User: The target is a GIY-YIG domain-containing protein: MKWQVYIILCSDNTLYTGITTDIEKRFHQHETEKGAKYFRGRQPLKVVYLEKDHTRSSAARRESRIKAMNRTDKGLLVSQVNRA

The starting antibody Fv is: VH: EVQLVQSGAEVKKPGSSVKVSCKASGGTFRRYRISWVRQAPGQGLEWMGAIYARFDDTNYAQKFQGRVTITADESTSTAYMELSSLRSEDTAVYYCARGPSLFSYFDYWGQGTLVTVSS VL: NFMLTQPHSVSESPGKTVTISCTRSSGSIGSSFVQWYQQRPGSAPTTVIYENSKRASGVPDRFSGSIDSSSNSASLTISGLKTEDEADYYCQSTDGIIPTEIFGGGTKLTVL

How does it sit?

Expert: All structures and binding effects here are computed, not measured. Numbering each chain sequentially, the heavy-chain loops cover the target helix carrying Glu24, Phe27, His28 and Glu31, while the light chain mainly meets target Gln43, Leu45 and Lys46.

User: Heavy-chain Leu102 rests against target Glu24 and Phe27. With Leu102Ile, which way would binding move?

Expert: Downward, the prediction suggests. No reliable pose emerges, but branching nearer the backbone may fit this spot poorly.

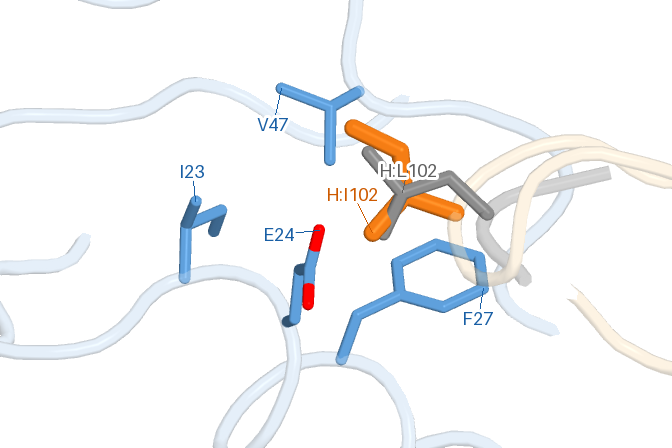
Heavy-chain Leu102Ile near target Glu24 and Phe27, with the old side chain gray, the new orange and target residues blue. The close-ups each come from a single predicted structure, whose polar contacts are dashed; the description keeps to bonds found in a majority of the models.

User: Heavy-chain Tyr52 lies against target His28. Should Tyr52Leu go into affinity maturation?

Expert: No; it is predicted to undermine binding. Leucine probably cannot replace an aromatic ring against histidine.

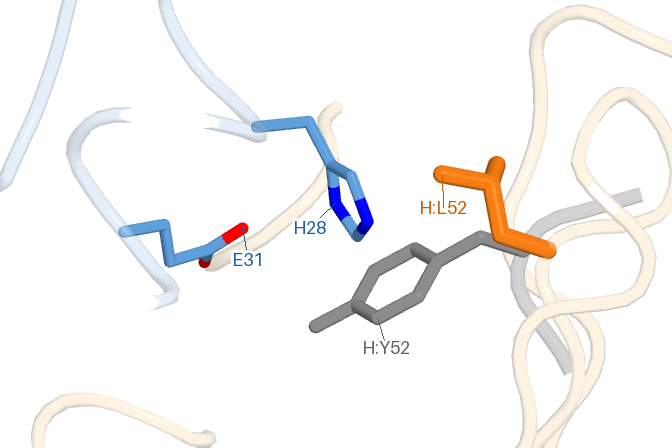
Heavy-chain Tyr52Leu overlaid on the parent's pose, near target His28 and Glu31.

User: Heavy-chain Arg33 forms a salt bridge with target Glu31. Should Arg33Ala be avoided?

Expert: Yes, predicted binding drops, presumably because alanine lacks the charge and reach for that bridge.

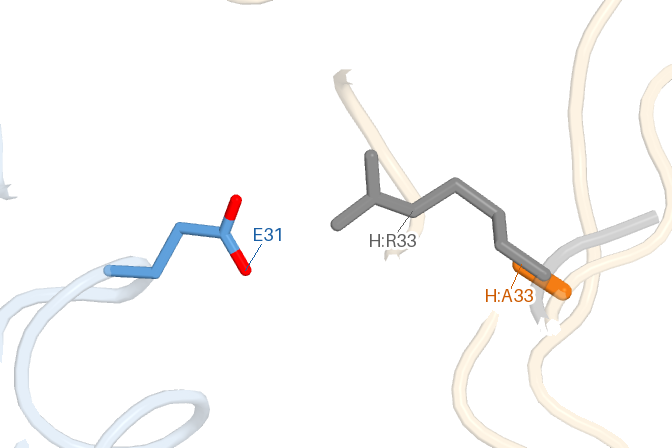
Heavy-chain Arg33Ala overlaid on the parent's pose, near target Glu31.

User: Heavy-chain Ser101 grazes target Glu24 and Phe27; heavy-chain Phe103 contacts target Lys46. Heavy-chain Arg33Ala + Ser101Asp + Phe103Trp: keep, cut, or indifferent?

Expert: Cut; modelled binding worsens. Arg33Ala already hurts alone, so the other mutations cannot be judged.

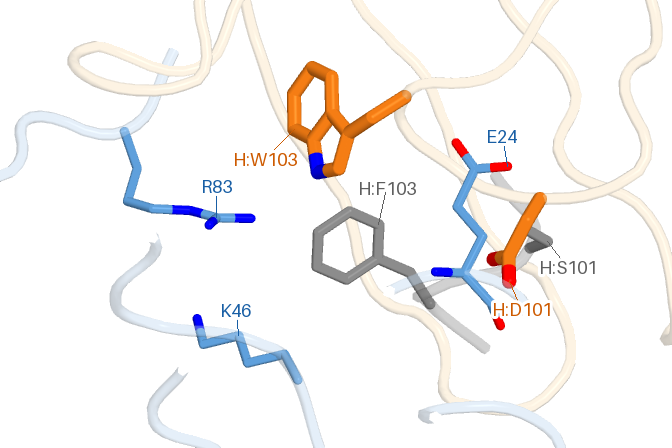
Heavy-chain Ser101Asp + Phe103Trp near target Glu24, Lys46 and Arg83.

User: Heavy-chain Asp57 hydrogen-bonds to target His28; light-chain Ser31 skims target Ser11, Gln43 and Leu45. Where would heavy-chain Asp57His + Phe103Tyr + light-chain Ser31His move binding?

Expert: Downward, by prediction, with no dependable pose. Losing aspartate's hydrogen bond may contribute, though nothing isolates it here.

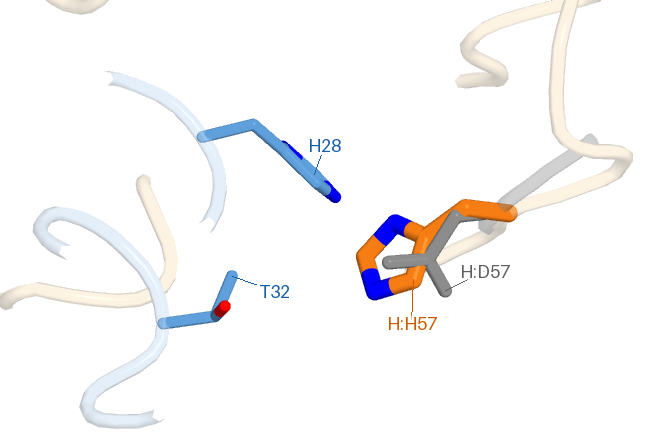
Heavy-chain Asp57His overlaid on the parent's pose, near target His28 and Thr32.

User: Light-chain Pro99, in CDR-L3, sits against target Glu31. Should Pro99Arg go into maturation?

Expert: Yes; predicted binding rises greatly, and this design becomes the parent. Arginine lies against target Thr32, and light-chain Phe33 gains contact with target Leu9, although light-chain Ser32 and Gly96 lose their hydrogen bonds to target Gln43. A long, positive side chain plausibly suits this acidic end of the helix.

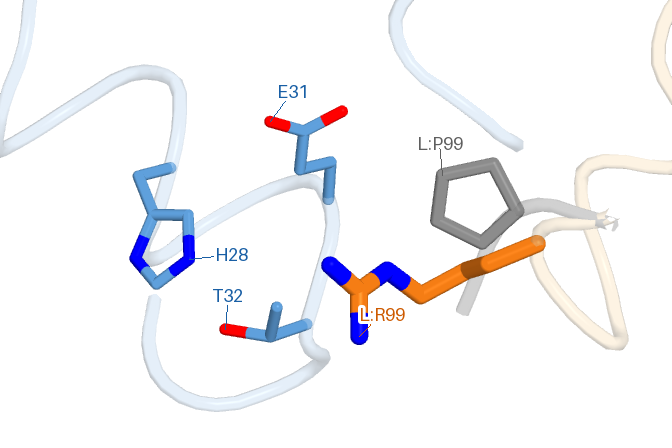
Light-chain Pro99Arg near target His28, Glu31 and Thr32.

User: Light-chain Ser31 now brushes target Ser11 and Leu45. Should Ser31Thr be avoided?

Expert: Not necessarily; it is predicted to be neutral. Threonine stays equally peripheral, and light-chain Phe33 loses target Leu9. The parent stands.

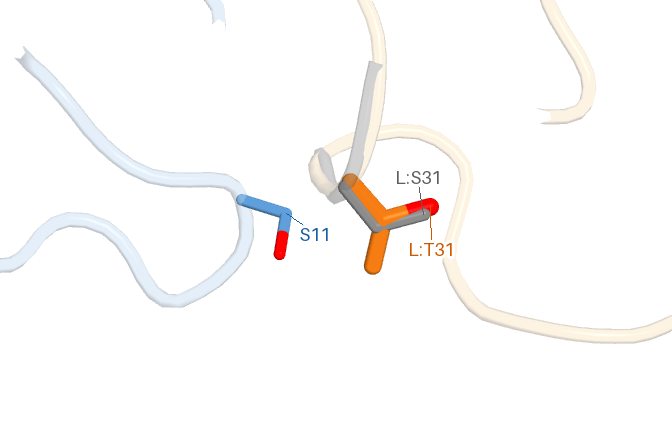
Light-chain Ser31Thr near target Ser11.

User: Heavy-chain Asp57 holds target His28, heavy-chain Phe106 has no lasting target contact, and light-chain Ser32 grazes target Leu45. Your call on heavy-chain Asp57Thr + Phe106Glu + light-chain Ser32Gly?

Expert: Cut; computed binding worsens sharply. A lost hydrogen bond or disturbed loop support could be responsible.

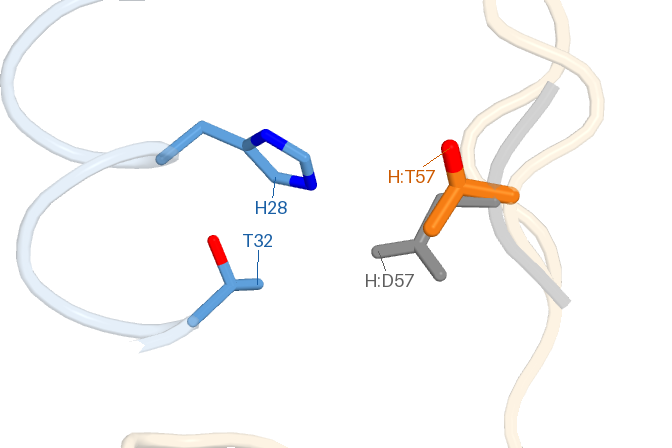
Heavy-chain Asp57Thr overlaid on the parent's pose, near target His28 and Thr32.

User: Light-chain Arg99 leans on target Thr32. If the parent acquires Arg99Lys, where does binding go?

Expert: Probably nowhere; the prediction stays flat, so arginine remains. Lysine bridges to target Glu33 and hydrogen-bonds to target Glu31's backbone. Heavy-chain contacts rearrange, with heavy-chain Arg33 losing its bridge, so gains and losses may cancel.

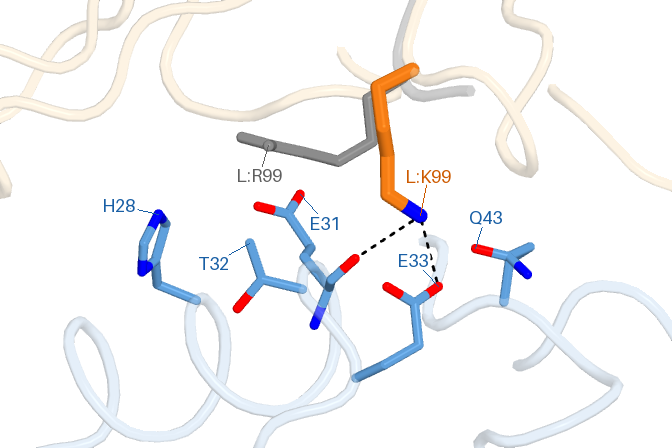
Light-chain Arg99Lys near target Glu31, Thr32 and Glu33.

User: Back at light-chain Ser31, beside target Ser11 and Leu45, does Ser31Tyr belong in maturation?

Expert: No; it is expected to weaken binding. Tyrosine still only skims those residues, so the contacts don't explain the loss.

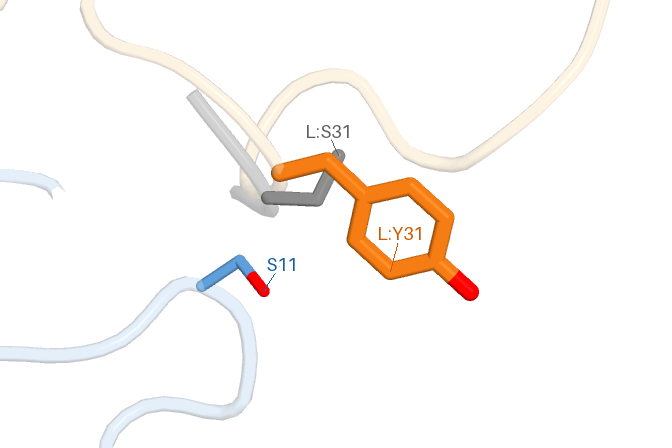
Light-chain Ser31Tyr near target Ser11.

User: Heavy-chain Ser101 now hydrogen-bonds to target Glu24. Should Ser101Arg be avoided?

Expert: Not necessarily; modelled binding is about level, and the parent stays. Arginine reaches target Phe27, Lys46 and the Leu45 backbone, perhaps offsetting heavy-chain Arg33 losing target Glu31 and heavy-chain Leu102 losing target Glu24.

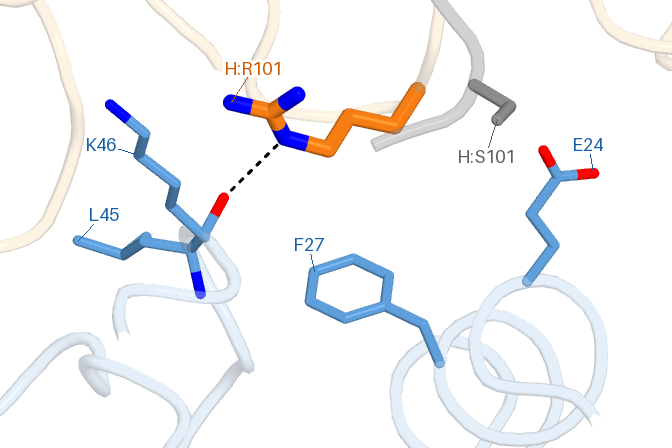
Heavy-chain Ser101Arg near target Glu24, Phe27, Leu45 and Lys46.

User: Heavy-chain Phe55 covers target Lys25 and His28; light-chain Phe33 covers target Leu9, Leu45 and Lys46. Heavy-chain Phe55Val + Ser101Ala + light-chain Phe33Tyr: keep, cut, or indifferent?

Expert: Cut; predicted binding falls steeply. Removing one ring and making another more polar may spoil both patches, but the effects cannot be separated.

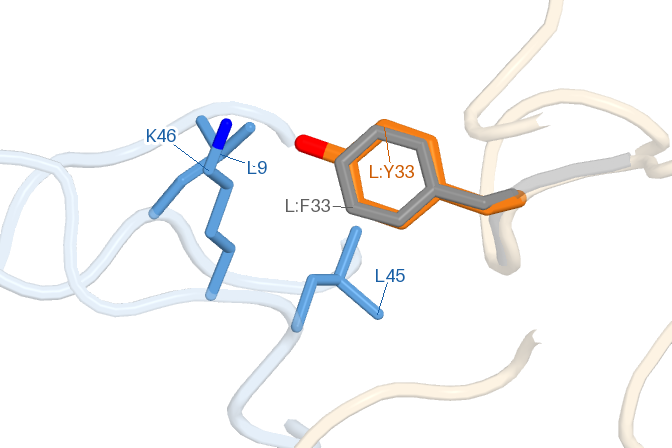
Light-chain Phe33Tyr overlaid on the parent's pose, near target Leu9, Leu45 and Lys46.

User: Which way would light-chain Arg99Gly, at the target Thr32 contact, move binding?

Expert: Far downward, in the prediction. Glycine makes no persistent contact, and light-chain Phe33 loses target Leu9. Since lysine is tolerated, length and positive charge likely matter.

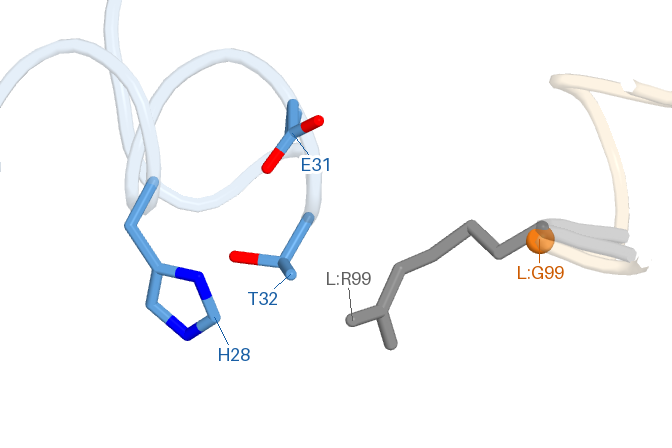
Light-chain Arg99Gly near target His28, Glu31 and Thr32.

User: Should heavy-chain Asp57Asn, at the hydrogen bond to target His28, enter maturation?

Expert: No; it severely undermines computed binding and leaves the pose uncertain. Asparagine is similar in size but neutral, suggesting that the negative charge matters.

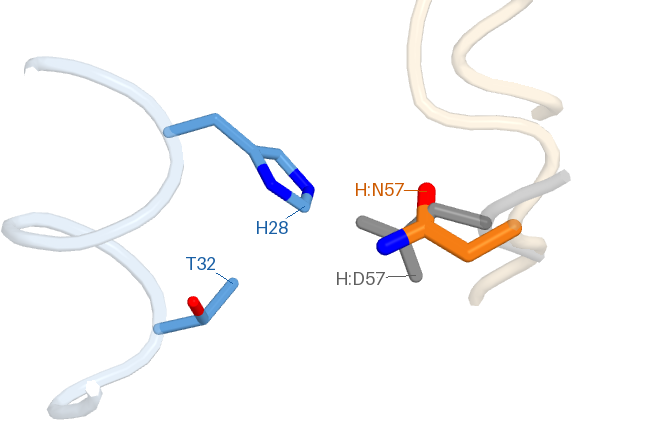
Heavy-chain Asp57Asn overlaid on the parent's pose, near target His28 and Thr32.

User: Light-chain Gly96 only just reaches target Gln43. Should Gly96Val be avoided?

Expert: Yes, predicted binding drops, even though valine settles against target Gln43 and heavy-chain Ser101 against target Glu24. Those gains don't explain it; perhaps the loop needs glycine's backbone freedom.

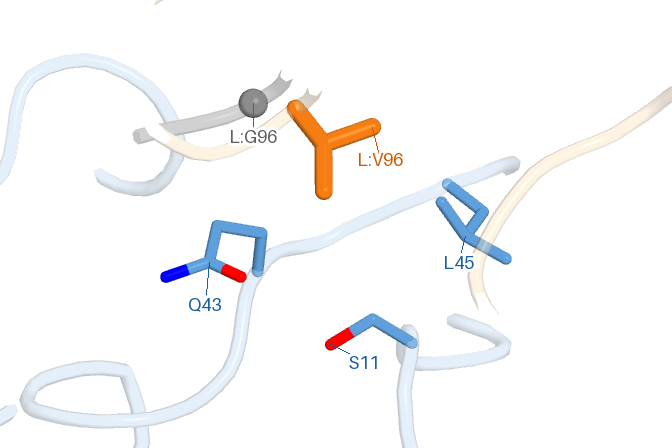
Light-chain Gly96Val near target Ser11, Gln43 and Leu45.

User: Heavy-chain Arg54 bridges to target Asp22 and Glu24; light-chain Gly96 and Ile97 graze target Gln43. Your call on heavy-chain Arg54Met + light-chain Gly96Ser + Ile97Asn?

Expert: Cut; modelled binding is much worse. Methionine cannot form salt bridges, a plausible cause, though the light-chain mutations may contribute.

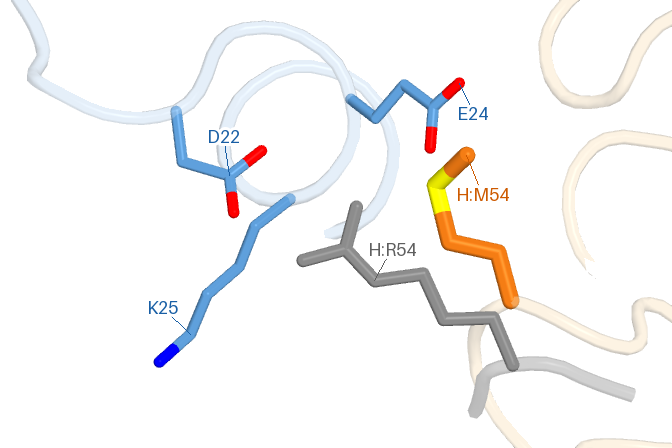
Heavy-chain Arg54Met overlaid on the parent's pose, near target Asp22 and Glu24.

User: Heavy-chain Ser101 hydrogen-bonds to target Glu24, heavy-chain Leu102 contacts target Glu24 and Phe27, and light-chain Lys54 sits near target Lys46. Where would heavy-chain Ser101Gly + Leu102Phe + light-chain Lys54Asn move binding?

Expert: Upward, by prediction, making this design the parent. The new phenylalanine lies against target Phe27 and Lys46, glycine brushes target Glu31, and asparagine has no stable contact. Heavy-chain Phe103 shifts from target Lys46 to Glu31, which also gains a bridge from light-chain Arg99. Aromatic packing and relief of lysine–lysine repulsion may both help, but no mutation earns the credit alone.

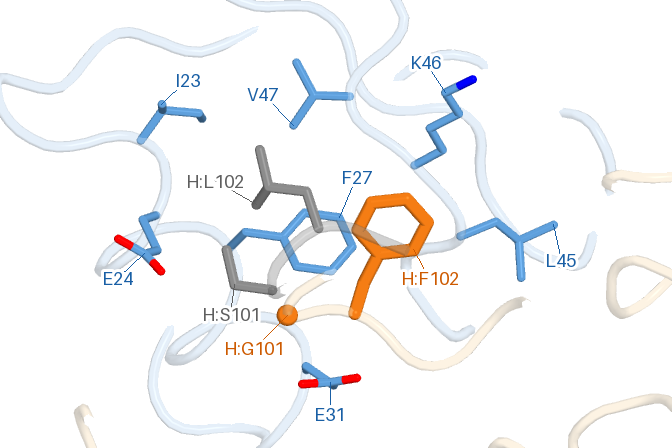
Heavy-chain Ser101Gly + Leu102Phe near target Glu24, Phe27, Glu31 and Lys46.

User: Heavy-chain Arg54 pairs with target Asp22 and Glu24, heavy-chain Phe103 meets target Glu31, and light-chain Phe33 covers target Leu9, Leu45 and Lys46. Should heavy-chain Arg54His + Phe103Trp + light-chain Phe33Asp enter maturation?

Expert: No; predicted binding suffers greatly, with no trustworthy pose. Histidine probably cannot sustain the bridges, and aspartate should suit the leucines poorly, though neither effect is isolated.

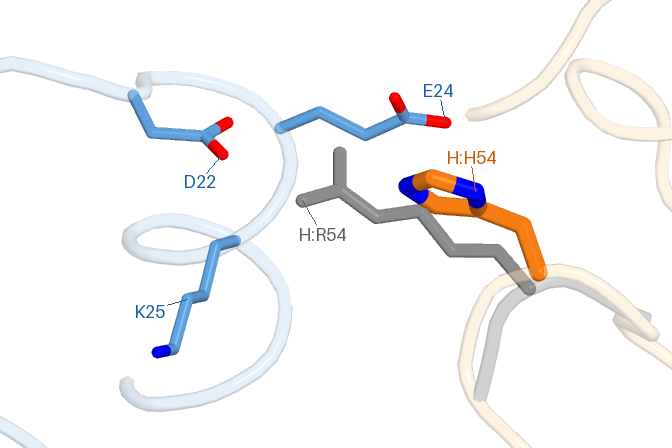
Heavy-chain Arg54His overlaid on the parent's pose, near target Asp22 and Glu24.

User: Which design comes out best?

Expert: The one carrying heavy-chain Ser101Gly + Leu102Phe and light-chain Lys54Asn + Pro99Arg, predicted to bind far better than the start: VH: EVQLVQSGAEVKKPGSSVKVSCKASGGTFRRYRISWVRQAPGQGLEWMGAIYARFDDTNYAQKFQGRVTITADESTSTAYMELSSLRSEDTAVYYCARGPGFFSYFDYWGQGTLVTVSS VL: NFMLTQPHSVSESPGKTVTISCTRSSGSIGSSFVQWYQQRPGSAPTTVIYENSNRASGVPDRFSGSIDSSSNSASLTISGLKTEDEADYYCQSTDGIIRTEIFGGGTKLTVL

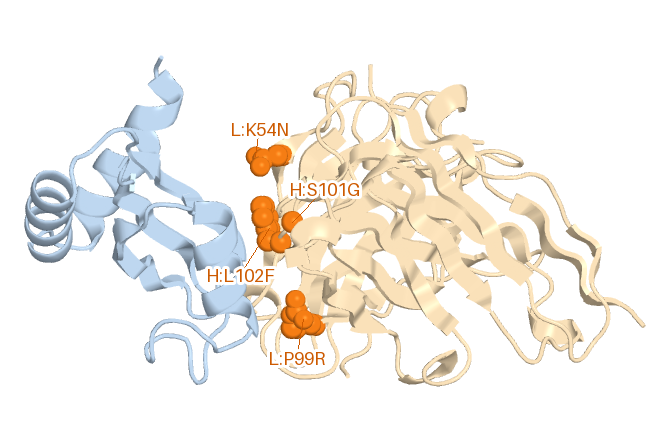
The final complex, with the target pale blue, the binder pale orange and side chains differing from the start as orange spheres.

User: What does this target want from a binder?

Expert: The predictions favor positive side chains facing its acids: heavy-chain Arg31 at target Glu24, heavy-chain Arg54 at target Asp22 and Glu24, and heavy-chain Arg33 and light-chain Arg99 at target Glu31. Lysine looks comparable at that light-chain position. Target His28 prefers negative heavy-chain Asp57, alongside the rings of heavy-chain Tyr52 and Phe55.

They also favor aromatic cover from heavy-chain Phe102 and Phe103 and light-chain Phe33, spanning target Phe27, Glu31, Leu9, Leu45 and Lys46. That lysine pairs with light-chain Glu51 and may prefer a neutral residue at light-chain position 54.

They argue against removing the charges at heavy-chain 33 and 57 or light-chain 99, placing leucine at heavy-chain 52 or isoleucine at heavy-chain 102, and putting bulky side chains at light-chain 31 or 96.